# Mutating a minibinder against a histone-like protein from Bacteroides

The target was a putative histone-like DNA-binding protein from Bacteroides.

Target sequence: MGIPYKFKEINDNLSKDTKKKGGVHPIIKSREKLNTKALAEYIAGNDPLLRTEMELAITKTFSAIEKALKNGYTVALNDYGAFQLSAQFREDFNPEEPHRAESIEVKNVNFRASTKMKKRIGVSGFEKSER

Starting minibinder: DDDDDDESFEAFFSAFMRLTRSKVKIVREARAKGISAKKPYKIARQLLRIEIDIFSAIDNGDLKKAKALLSKLVALFSDNASLFSNLLDKVKSA

Predicted starting complex, target first:
């Protein structure tokens, strides 16, 4: 089973190709979303007790990641990637004196996959999606 | 008293998490030996579910809910202590 994808026309291709040229970019067409319980079932198969144990393990892991980020750490998981925060100015912030802790907020929790993880995922191949 | 109890809560919760893992182990050993453990299996899953909910409450900053859930966890152990000790005896005898 491959990764679902399709091609979609690029607006920039139309603007930079005033003559004629079809340009596309690939878009991943995700299947359904797996929540924490469904991910635990991926690990545990048909063992409901193991599934609940794995759900707890996932919960504890993300609780620890959140706590580490709150304390200013980047969380690097060997061969998978790293979690880190980004920041931005608050919407109501007056930029004339921007250099205070109250001036900023968390923009995002980012995950950057390792090169090894991206390579491993790509080995599975792609499958054309008609949607 | 109760006000120093965030450290006490953590220690208490940690201790009960270890007890939960002990009960899960007993249930798994019973099943591996073909010993019937329907009710202990159900209770072990309930213990794990409460622990998940405690982590969620802590992460949401709802310490009142976390403490109430810990009390529920303790009660569930209390109410079923003989169930797990009886199961352990059967596992050791097999």
């Amino acid at each position: 089973m491959g990764i679902p994808y399709k091609f979609k026309e690029i607006n920039d291709n139309l603007s930079k190709d005033t003559k004629k040229k079809g340009g596309v970019h690939p878009i991943i067409k995700s299947r359904e979303k797996l929540n924490t319980k469904a991910l635990a079932e991926y690990i545990a198969g048909n063992d409901p007790l193991l599934r609940t144990e794995m759900e707890l393990a996932i919960t504890k892991t993300f609780s620890a990641i959140e706590k580490a980020l709150k304390n200013g750490y980047t969380v690097a998981l060997n061969d998978y990637g790293a979690f880190q925060l980004s920041a931005q100015f608050r919407e109501d912030f007056n930029p004339e004196e921007p250099h205070r802790a109250e001036s900023i907020e968390v923009k995002n929790v980012n995950f950057r996959a390792s090169t090894k993880m991206k390579k491993r995922i790509g080995v599975s191949g792609f499958e054309k999606s008609e949607r | 008293d109760d006000d120093d109890d965030d450290e006490s809560f953590e220690a208490f919760f940690s201790a009960f998490m270890r007890l939960t893992r002990s009960k899960v182990k007993i249930v798994r050993e019973a099943r591996a030996k073909g010993i019937s453990a329907k009710k202990p299996y159900k209770i072990a899953r309930q213990l794990l579910r409460i622990e998940i909910d405690i982590f969620s409450a802590i992460d949401n900053g709802d310490l009142k809910k976390a403490k109430a859930l810990l009390s529920k966890l303790v009660a569930l152990f209390s109410d079923n202590a003989s169930l797990f000790s009886n199961l352990l005896d059967k596992v050791k005898s097999a």

All structures and binding changes described here were predicted by computer, and none was measured.

## The middle of the interface

The first step combined p.Arg31His, p.Leu48Arg and p.Arg49Lys in the binder. Arg31, in helix 1, had grazed target Asp47. In helix 2, Leu48 had rested against target Thr52 and Glu53, while Arg49 had formed a salt bridge with target Glu55 near the like-charged target Lys37. With these mutations, predicted engagement was severely impaired, and the starting design remained the parent. No reliable pose emerged. A charge at position 48 may have disrupted close packing, although the other mutations could also have contributed.

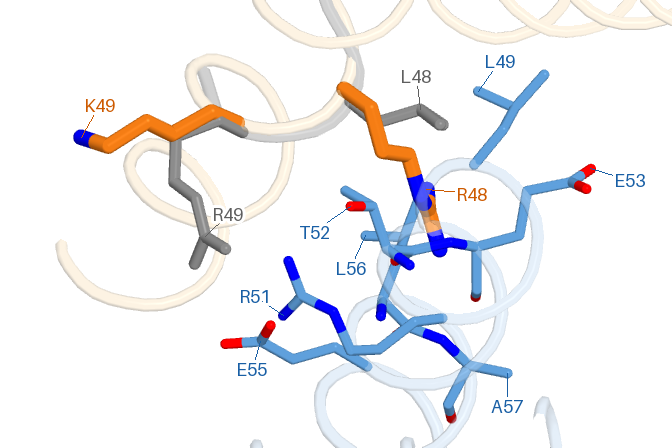
The p.Leu48Arg and p.Arg49Lys mutations, overlaid on the parent's pose near target Thr52, Glu53 and Glu55, with old side chains in gray, new ones in orange and target residues in blue. Only one of the repeated predictions is pictured each time, with dashes for its possible hydrogen bonds; the text follows the consensus of the predictions, so the two can differ.

The next step brought together p.Tyr41Leu, p.Ala44Gly and p.Leu48Lys in helix 2. Tyr41 had lain against target Leu49, hydrogen bonding to its backbone and to target Asp47. Ala44 had brushed the same leucine, and Leu48 had met target Thr52 and Glu53. Introducing the three lowered predicted binding sharply, and they were discarded. The complex could not be placed with confidence. Position 48 had again received a charge, but glycine might also have loosened the helix.

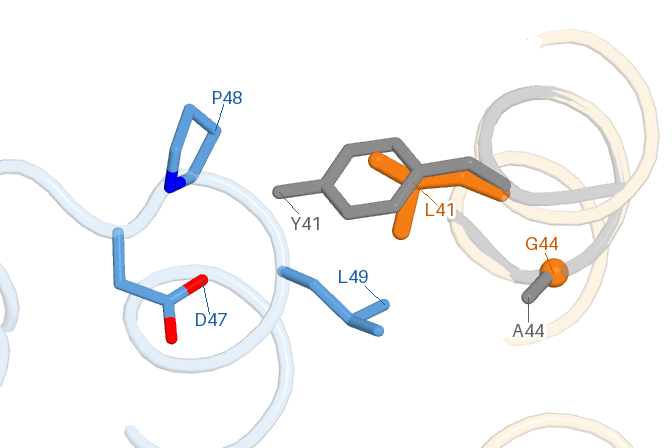
The p.Tyr41Leu and p.Ala44Gly mutations, overlaid on the parent's pose beside target Asp47, Pro48 and Leu49.

The mutations p.Val27Trp and p.Glu51Asp altered a helix 1 valine just within reach of target Leu49 and a helix 2 glutamate lying against target Leu56. The variant's computed affinity decreased greatly, so the parent stood. Its pose was uncertain, but tryptophan may have been too bulky, or aspartate poorly suited to the helix and the neighbouring leucine.

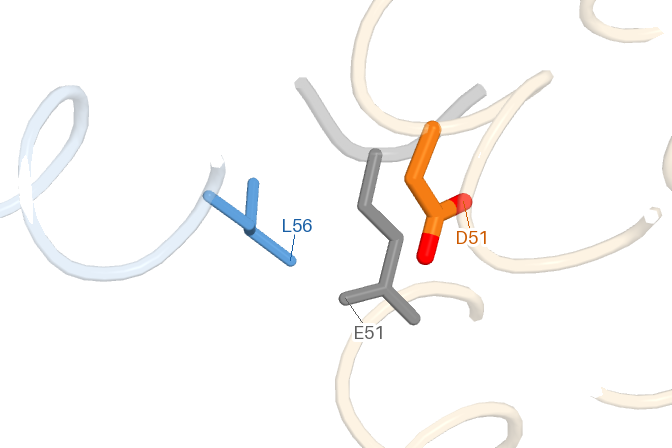
The p.Glu51Asp mutation beside target Leu56.

The mutation p.Arg45Ile replaced a helix 2 arginine that had packed against target Pro48 and Leu49, close to the positive charge of target Arg51. Here predicted binding improved, and the variant became the parent. Ile45 kept both packing partners, so the gain probably came from removing repulsion while presenting a hydrophobic side chain to a nonpolar patch.

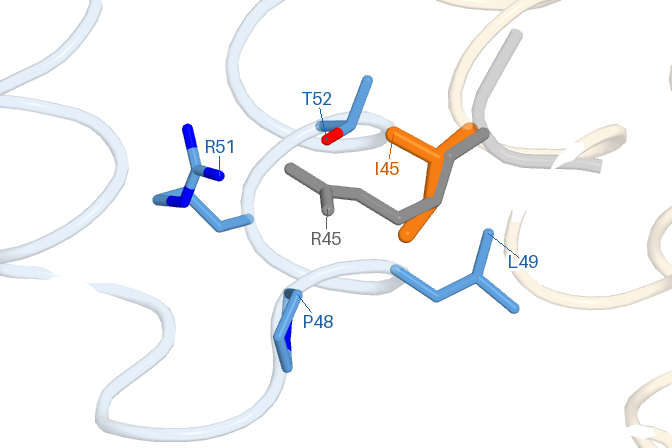
The p.Arg45Ile mutation among target Pro48, Leu49, Arg51 and Thr52.

## The first helix and the edges of the site

The following step paired p.Val24Met with p.Asp59His. Val24, in helix 1, had contacted target Leu49. Asp59, in helix 2, had hydrogen bonded to target Ser63 near the similarly charged target Glu66. In our computational screen, the pair was predicted to weaken binding greatly and was dropped. Met24 reached target Glu53 as well as Leu49, and His59 hydrogen bonded to target Glu66 instead of Ser63. These contacts did not explain the loss.

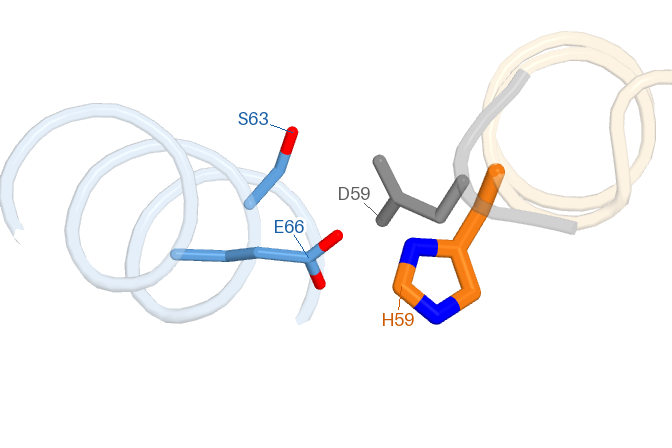
The p.Asp59His mutation beside target Ser63 and Glu66.

The mutations p.Ala11Lys and p.Phe16Gly changed helix 1 residues that had no persistent contact with the target. The variant behaved in the model much like the parent, which was retained. Neither new residue engaged the target, which probably explained the tolerance.

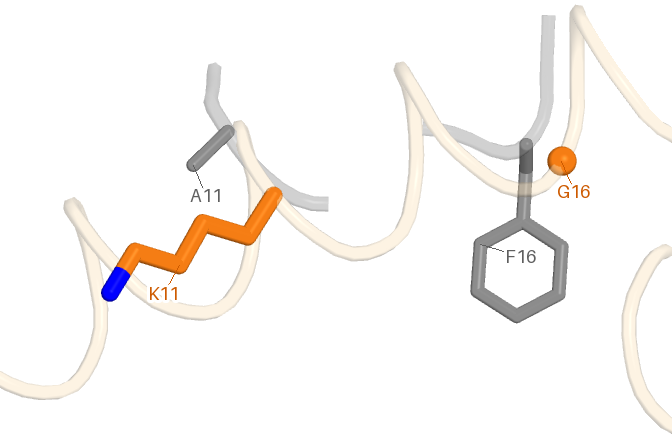
The p.Ala11Lys and p.Phe16Gly mutations, with no target residue near enough to draw.

Next came p.Arg21Trp, p.Val24Trp and p.Glu51Leu. Arg21, in helix 1, had sat near the like-charged target Lys60, while Val24 had touched target Leu49 and Glu51 target Leu56. When the binder took on all three, its predicted engagement was badly impaired, and none was kept. No dependable pose was found. Crowding was a plausible cause, since both variants that enlarged Val24 fared poorly, though neither changed it alone.

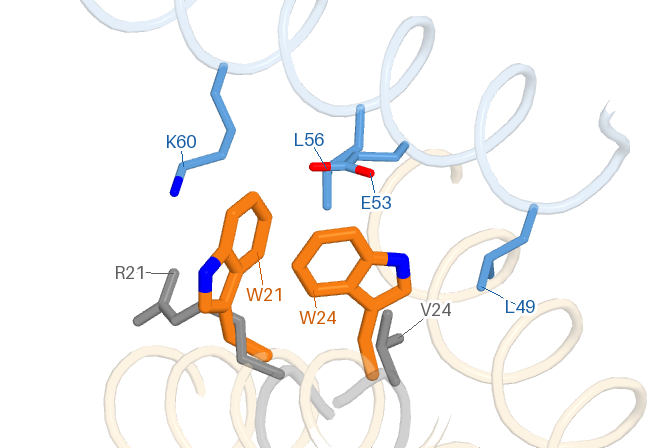
The p.Val24Trp and p.Arg21Trp mutations near target Leu49, Glu53, Leu56 and Lys60.

The mutation p.Arg28Tyr replaced a helix 1 arginine that had lain against target Leu49 and formed salt bridges with target Asp47 and Glu53. Introducing it left predicted binding essentially intact, and the parent was unchanged. Tyr28 packed against both Leu49 and Glu53 of the target and hydrogen bonded to the latter. Binder Val27 also settled against target Leu49, and binder Arg31 formed a salt bridge with target Asp47. These gains may have offset the lost ion pairs.

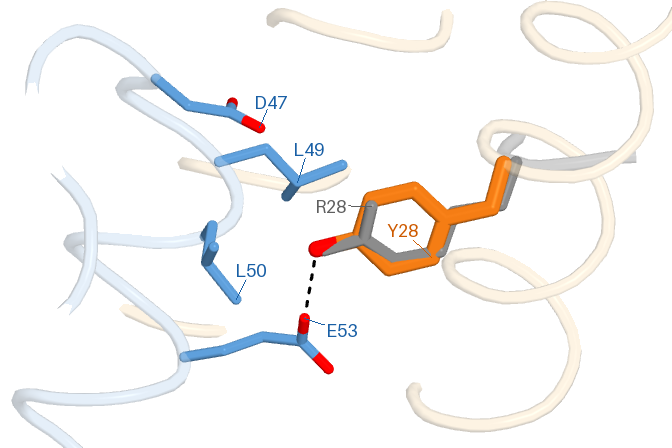
The p.Arg28Tyr mutation among target Asp47, Leu49, Leu50 and Glu53.

## Along the second helix

The mutations p.Glu51Asn and p.Ile52Met affected neighbours that had both touched target Leu56, with Ile52 also meeting target Glu55. The variant's predicted affinity decreased, and it was set aside. Both new residues kept the same partners, leaving the cause unclear. Flexible methionine may have fitted less snugly than branched isoleucine, or asparagine may have weakened the helix.

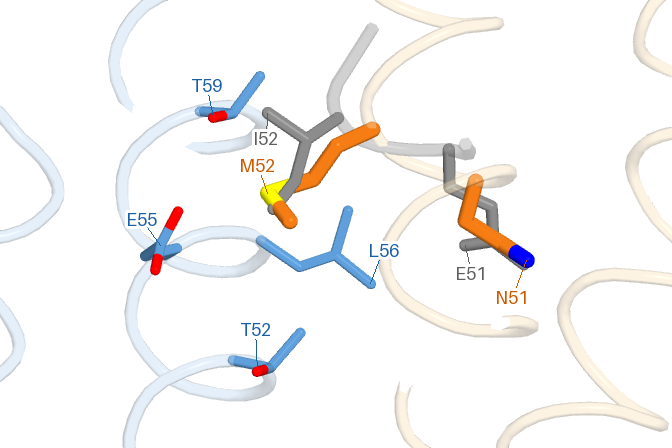
The p.Ile52Met and p.Glu51Asn mutations near target Thr52, Glu55, Leu56 and Thr59.

Another step joined p.Tyr41Leu, p.Ala44Glu and p.Leu48Phe. Tyr41 had bonded to target Asp47 and the Leu49 backbone, Ala44 had skimmed that leucine, and Leu48 had packed against target Thr52 and Glu53. With this combination, modelled binding suffered heavily, and the parent stayed. No trustworthy pose resulted. All three variants that replaced Leu48 had now lost much ground, suggesting a need for both its shape and its nonpolar character, although each carried other mutations.

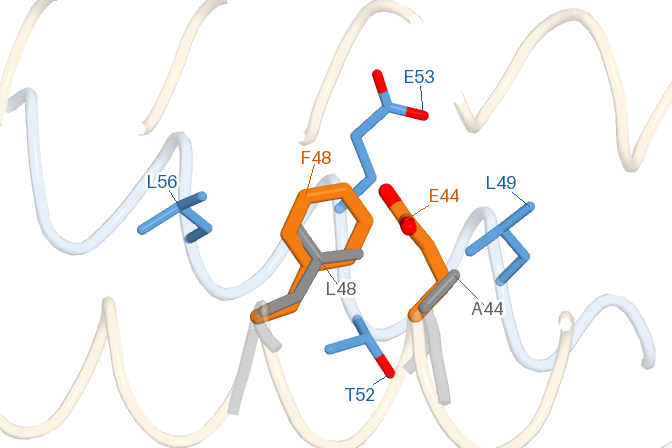
The p.Leu48Phe and p.Ala44Glu mutations near target Leu49, Thr52, Glu53 and Leu56.

The set p.Met17Arg, p.Ile45Arg and p.Ile52Leu followed. Met17, in helix 1, had made no lasting target contact, whereas Ile45 had covered target Pro48 and Leu49, and Ile52 target Glu55 and Leu56. The screen predicted much weaker binding, and the set was rejected. The binder's placement was unresolved. Restoring Arg45 presumably revived its repulsion with target Arg51, and the other mutations may have added to the cost.

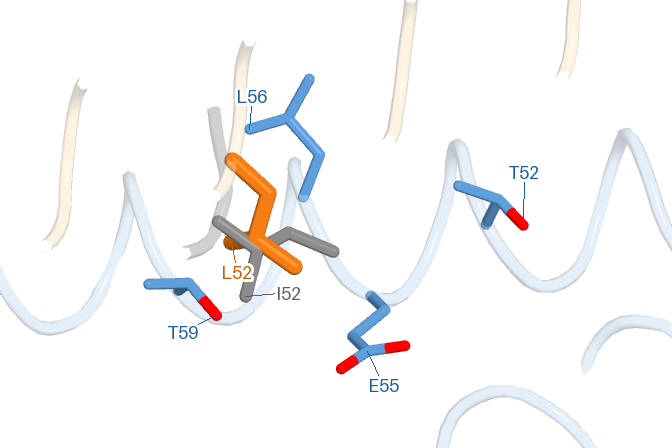
The p.Ile52Leu mutation near target Thr52, Glu55, Leu56 and Thr59.

The mutation p.Asp59Glu lengthened the acid that had hydrogen bonded to target Ser63 near target Glu66. This variant behaved as a predicted equivalent of the parent and was not adopted. Glu59 lost the bond and remained near the like charge, while binder Phe55 gained contact with target Ser63. The bond thus appeared dispensable, or at least replaceable.

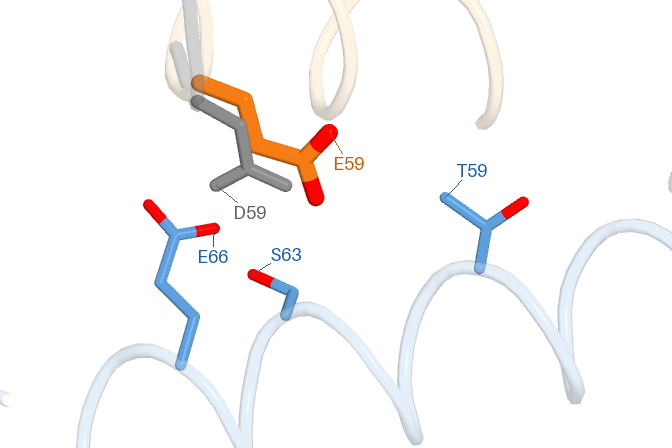
The p.Asp59Glu mutation near target Thr59, Ser63 and Glu66.

The mutations p.Tyr41Gln and p.Arg49Gln were then combined. Tyr41 had packed against target Leu49 and bonded to its backbone and to target Asp47, whereas Arg49 by now only grazed target Thr52. Once the binder took on both, its predicted engagement was enhanced, and this variant became the parent. Gln41 kept the packing without the hydrogen bonds, Gln49 remained peripheral, and binder Arg31 gained a salt bridge with target Asp47. That bridge may have compensated for the lost bonds, but neither mutation could be credited separately.

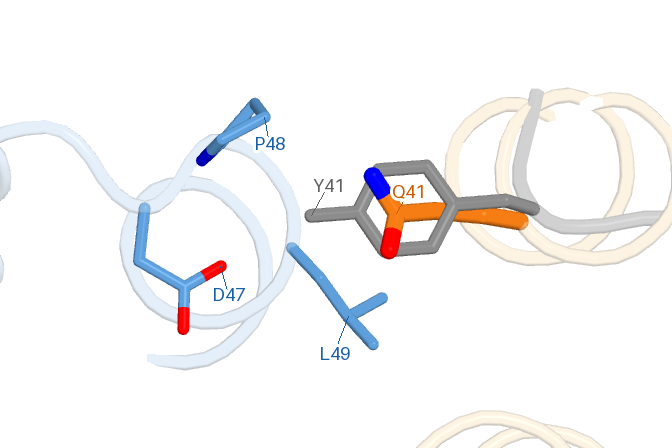
The p.Tyr41Gln mutation beside target Asp47, Pro48 and Leu49.

## Around target Leu56 and Lys60

A further step comprised p.Asp1Ser, p.Leu19Lys and p.Glu51Ala. Asp1, in the terminal loop, and Leu19, in helix 1, had lacked stable target contacts, while Glu51 had leaned on target Leu56. Introducing them left predicted binding about the same, and they were not carried forward. Ser1 and Lys19 stayed clear of the target, and Ala51 scarcely reached the leucine. Packing from position 51 therefore seemed to contribute little.

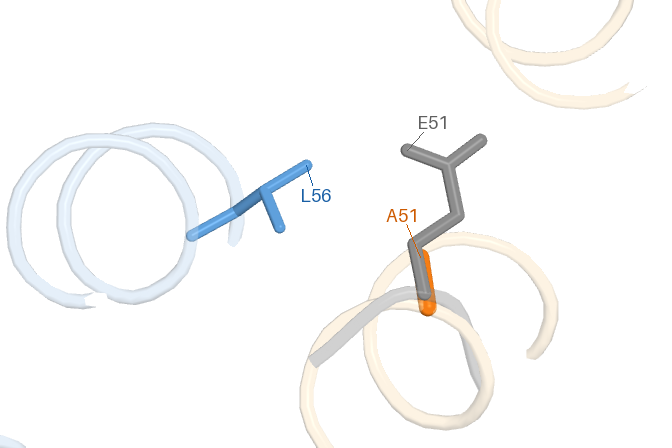
The p.Glu51Ala mutation beside target Leu56.

The mutations p.Arg21Val, p.Arg28Tyr and p.Phe55Tyr spanned both helices. Arg21 had been near the positive target Lys60, Arg28 had engaged target Leu49 and salt bridged to target Glu53, and Phe55 had covered target Leu56 and Lys60. The variant's computed affinity increased, making it the parent. Val21 made no sustained contact, Tyr28 kept the leucine contact and hydrogen bonded to target Glu53, and Tyr55 extended its packing to target Thr59 and Ser63. Because p.Arg28Tyr alone had been neutral in an earlier parent, relieved repulsion at position 21, broader packing at 55, or both were the likelier causes.

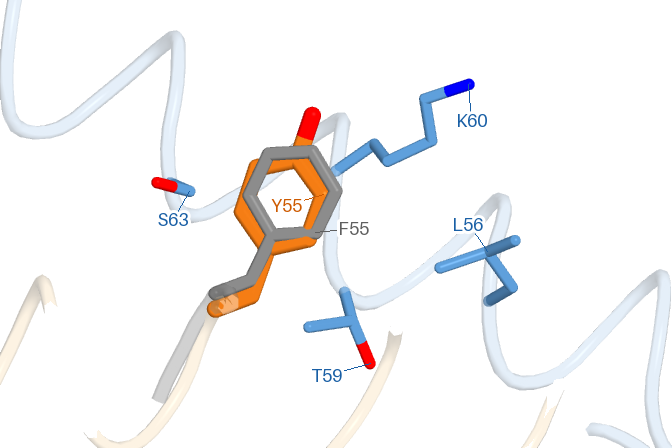
The p.Phe55Tyr mutation among target Leu56, Thr59, Lys60 and Ser63.

The mutations p.Val21Ala and p.Ser36Asp changed a helix 1 residue and a loop residue, neither in steady contact with the target. Predicted binding was largely unaffected, and the parent was kept. Both replacements also stayed out of contact, suggesting that valine itself had offered nothing special at position 21.

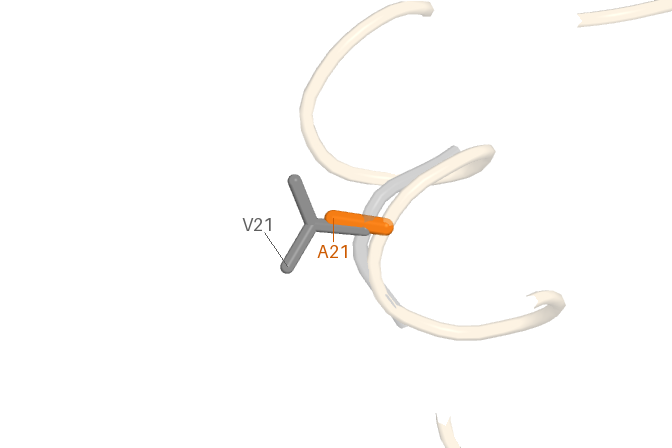
The p.Val21Ala mutation, with no target residue near enough to draw.

## The interface as a whole

The best design carried p.Arg21Val, p.Arg28Tyr, p.Tyr41Gln, p.Arg45Ile, p.Arg49Gln and p.Phe55Tyr. It was predicted to bind far better than the starting design, with a confidently modelled interface.

Final sequence: DDDDDDESFEAFFSAFMRLTVSKVKIVYEARAKGISAKKPQKIAIQLLQIEIDIYSAIDNGDLKKAKALLSKLVALFSDNASLFSNLLDKVKSA

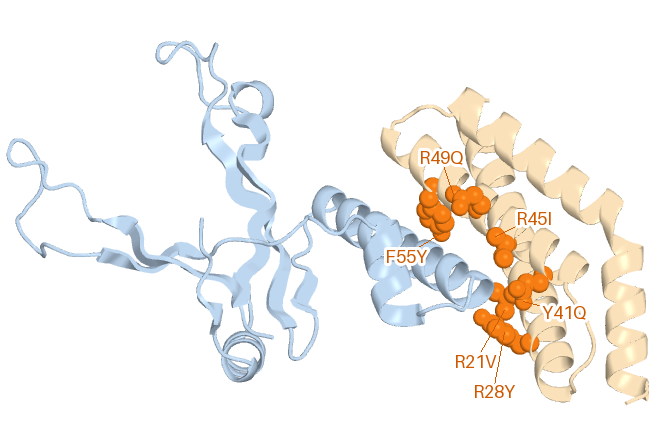
The final complex, with the target in pale blue, the binder in pale orange and side chains differing from the start as orange spheres.

The predictions favored a binder that enclosed target Leu49 with Val24, Val27, Tyr28, Gln41 and Ile45, of which nonpolar Ile45 had the clearest individual support. Further along, they favored keeping aliphatic Leu48 against target Thr52 and Glu53, branched Ile52 against target Glu55 and Leu56, and an aromatic ring at position 55 over target Leu56 and Lys60. The target's acids were met by Arg31 at Asp47 and by a hydrogen bond donor at position 28 facing Glu53. Binder position 51 tolerated alanine, and position 59 either acid.

The predictions argued against positive charge facing target Arg51 and, less certainly, target Lys60. They also disfavored enlarging binder Val24 or Val27 and replacing Ala44, Leu48 or Ile52, although those cautions rested on mutations tested only in combination.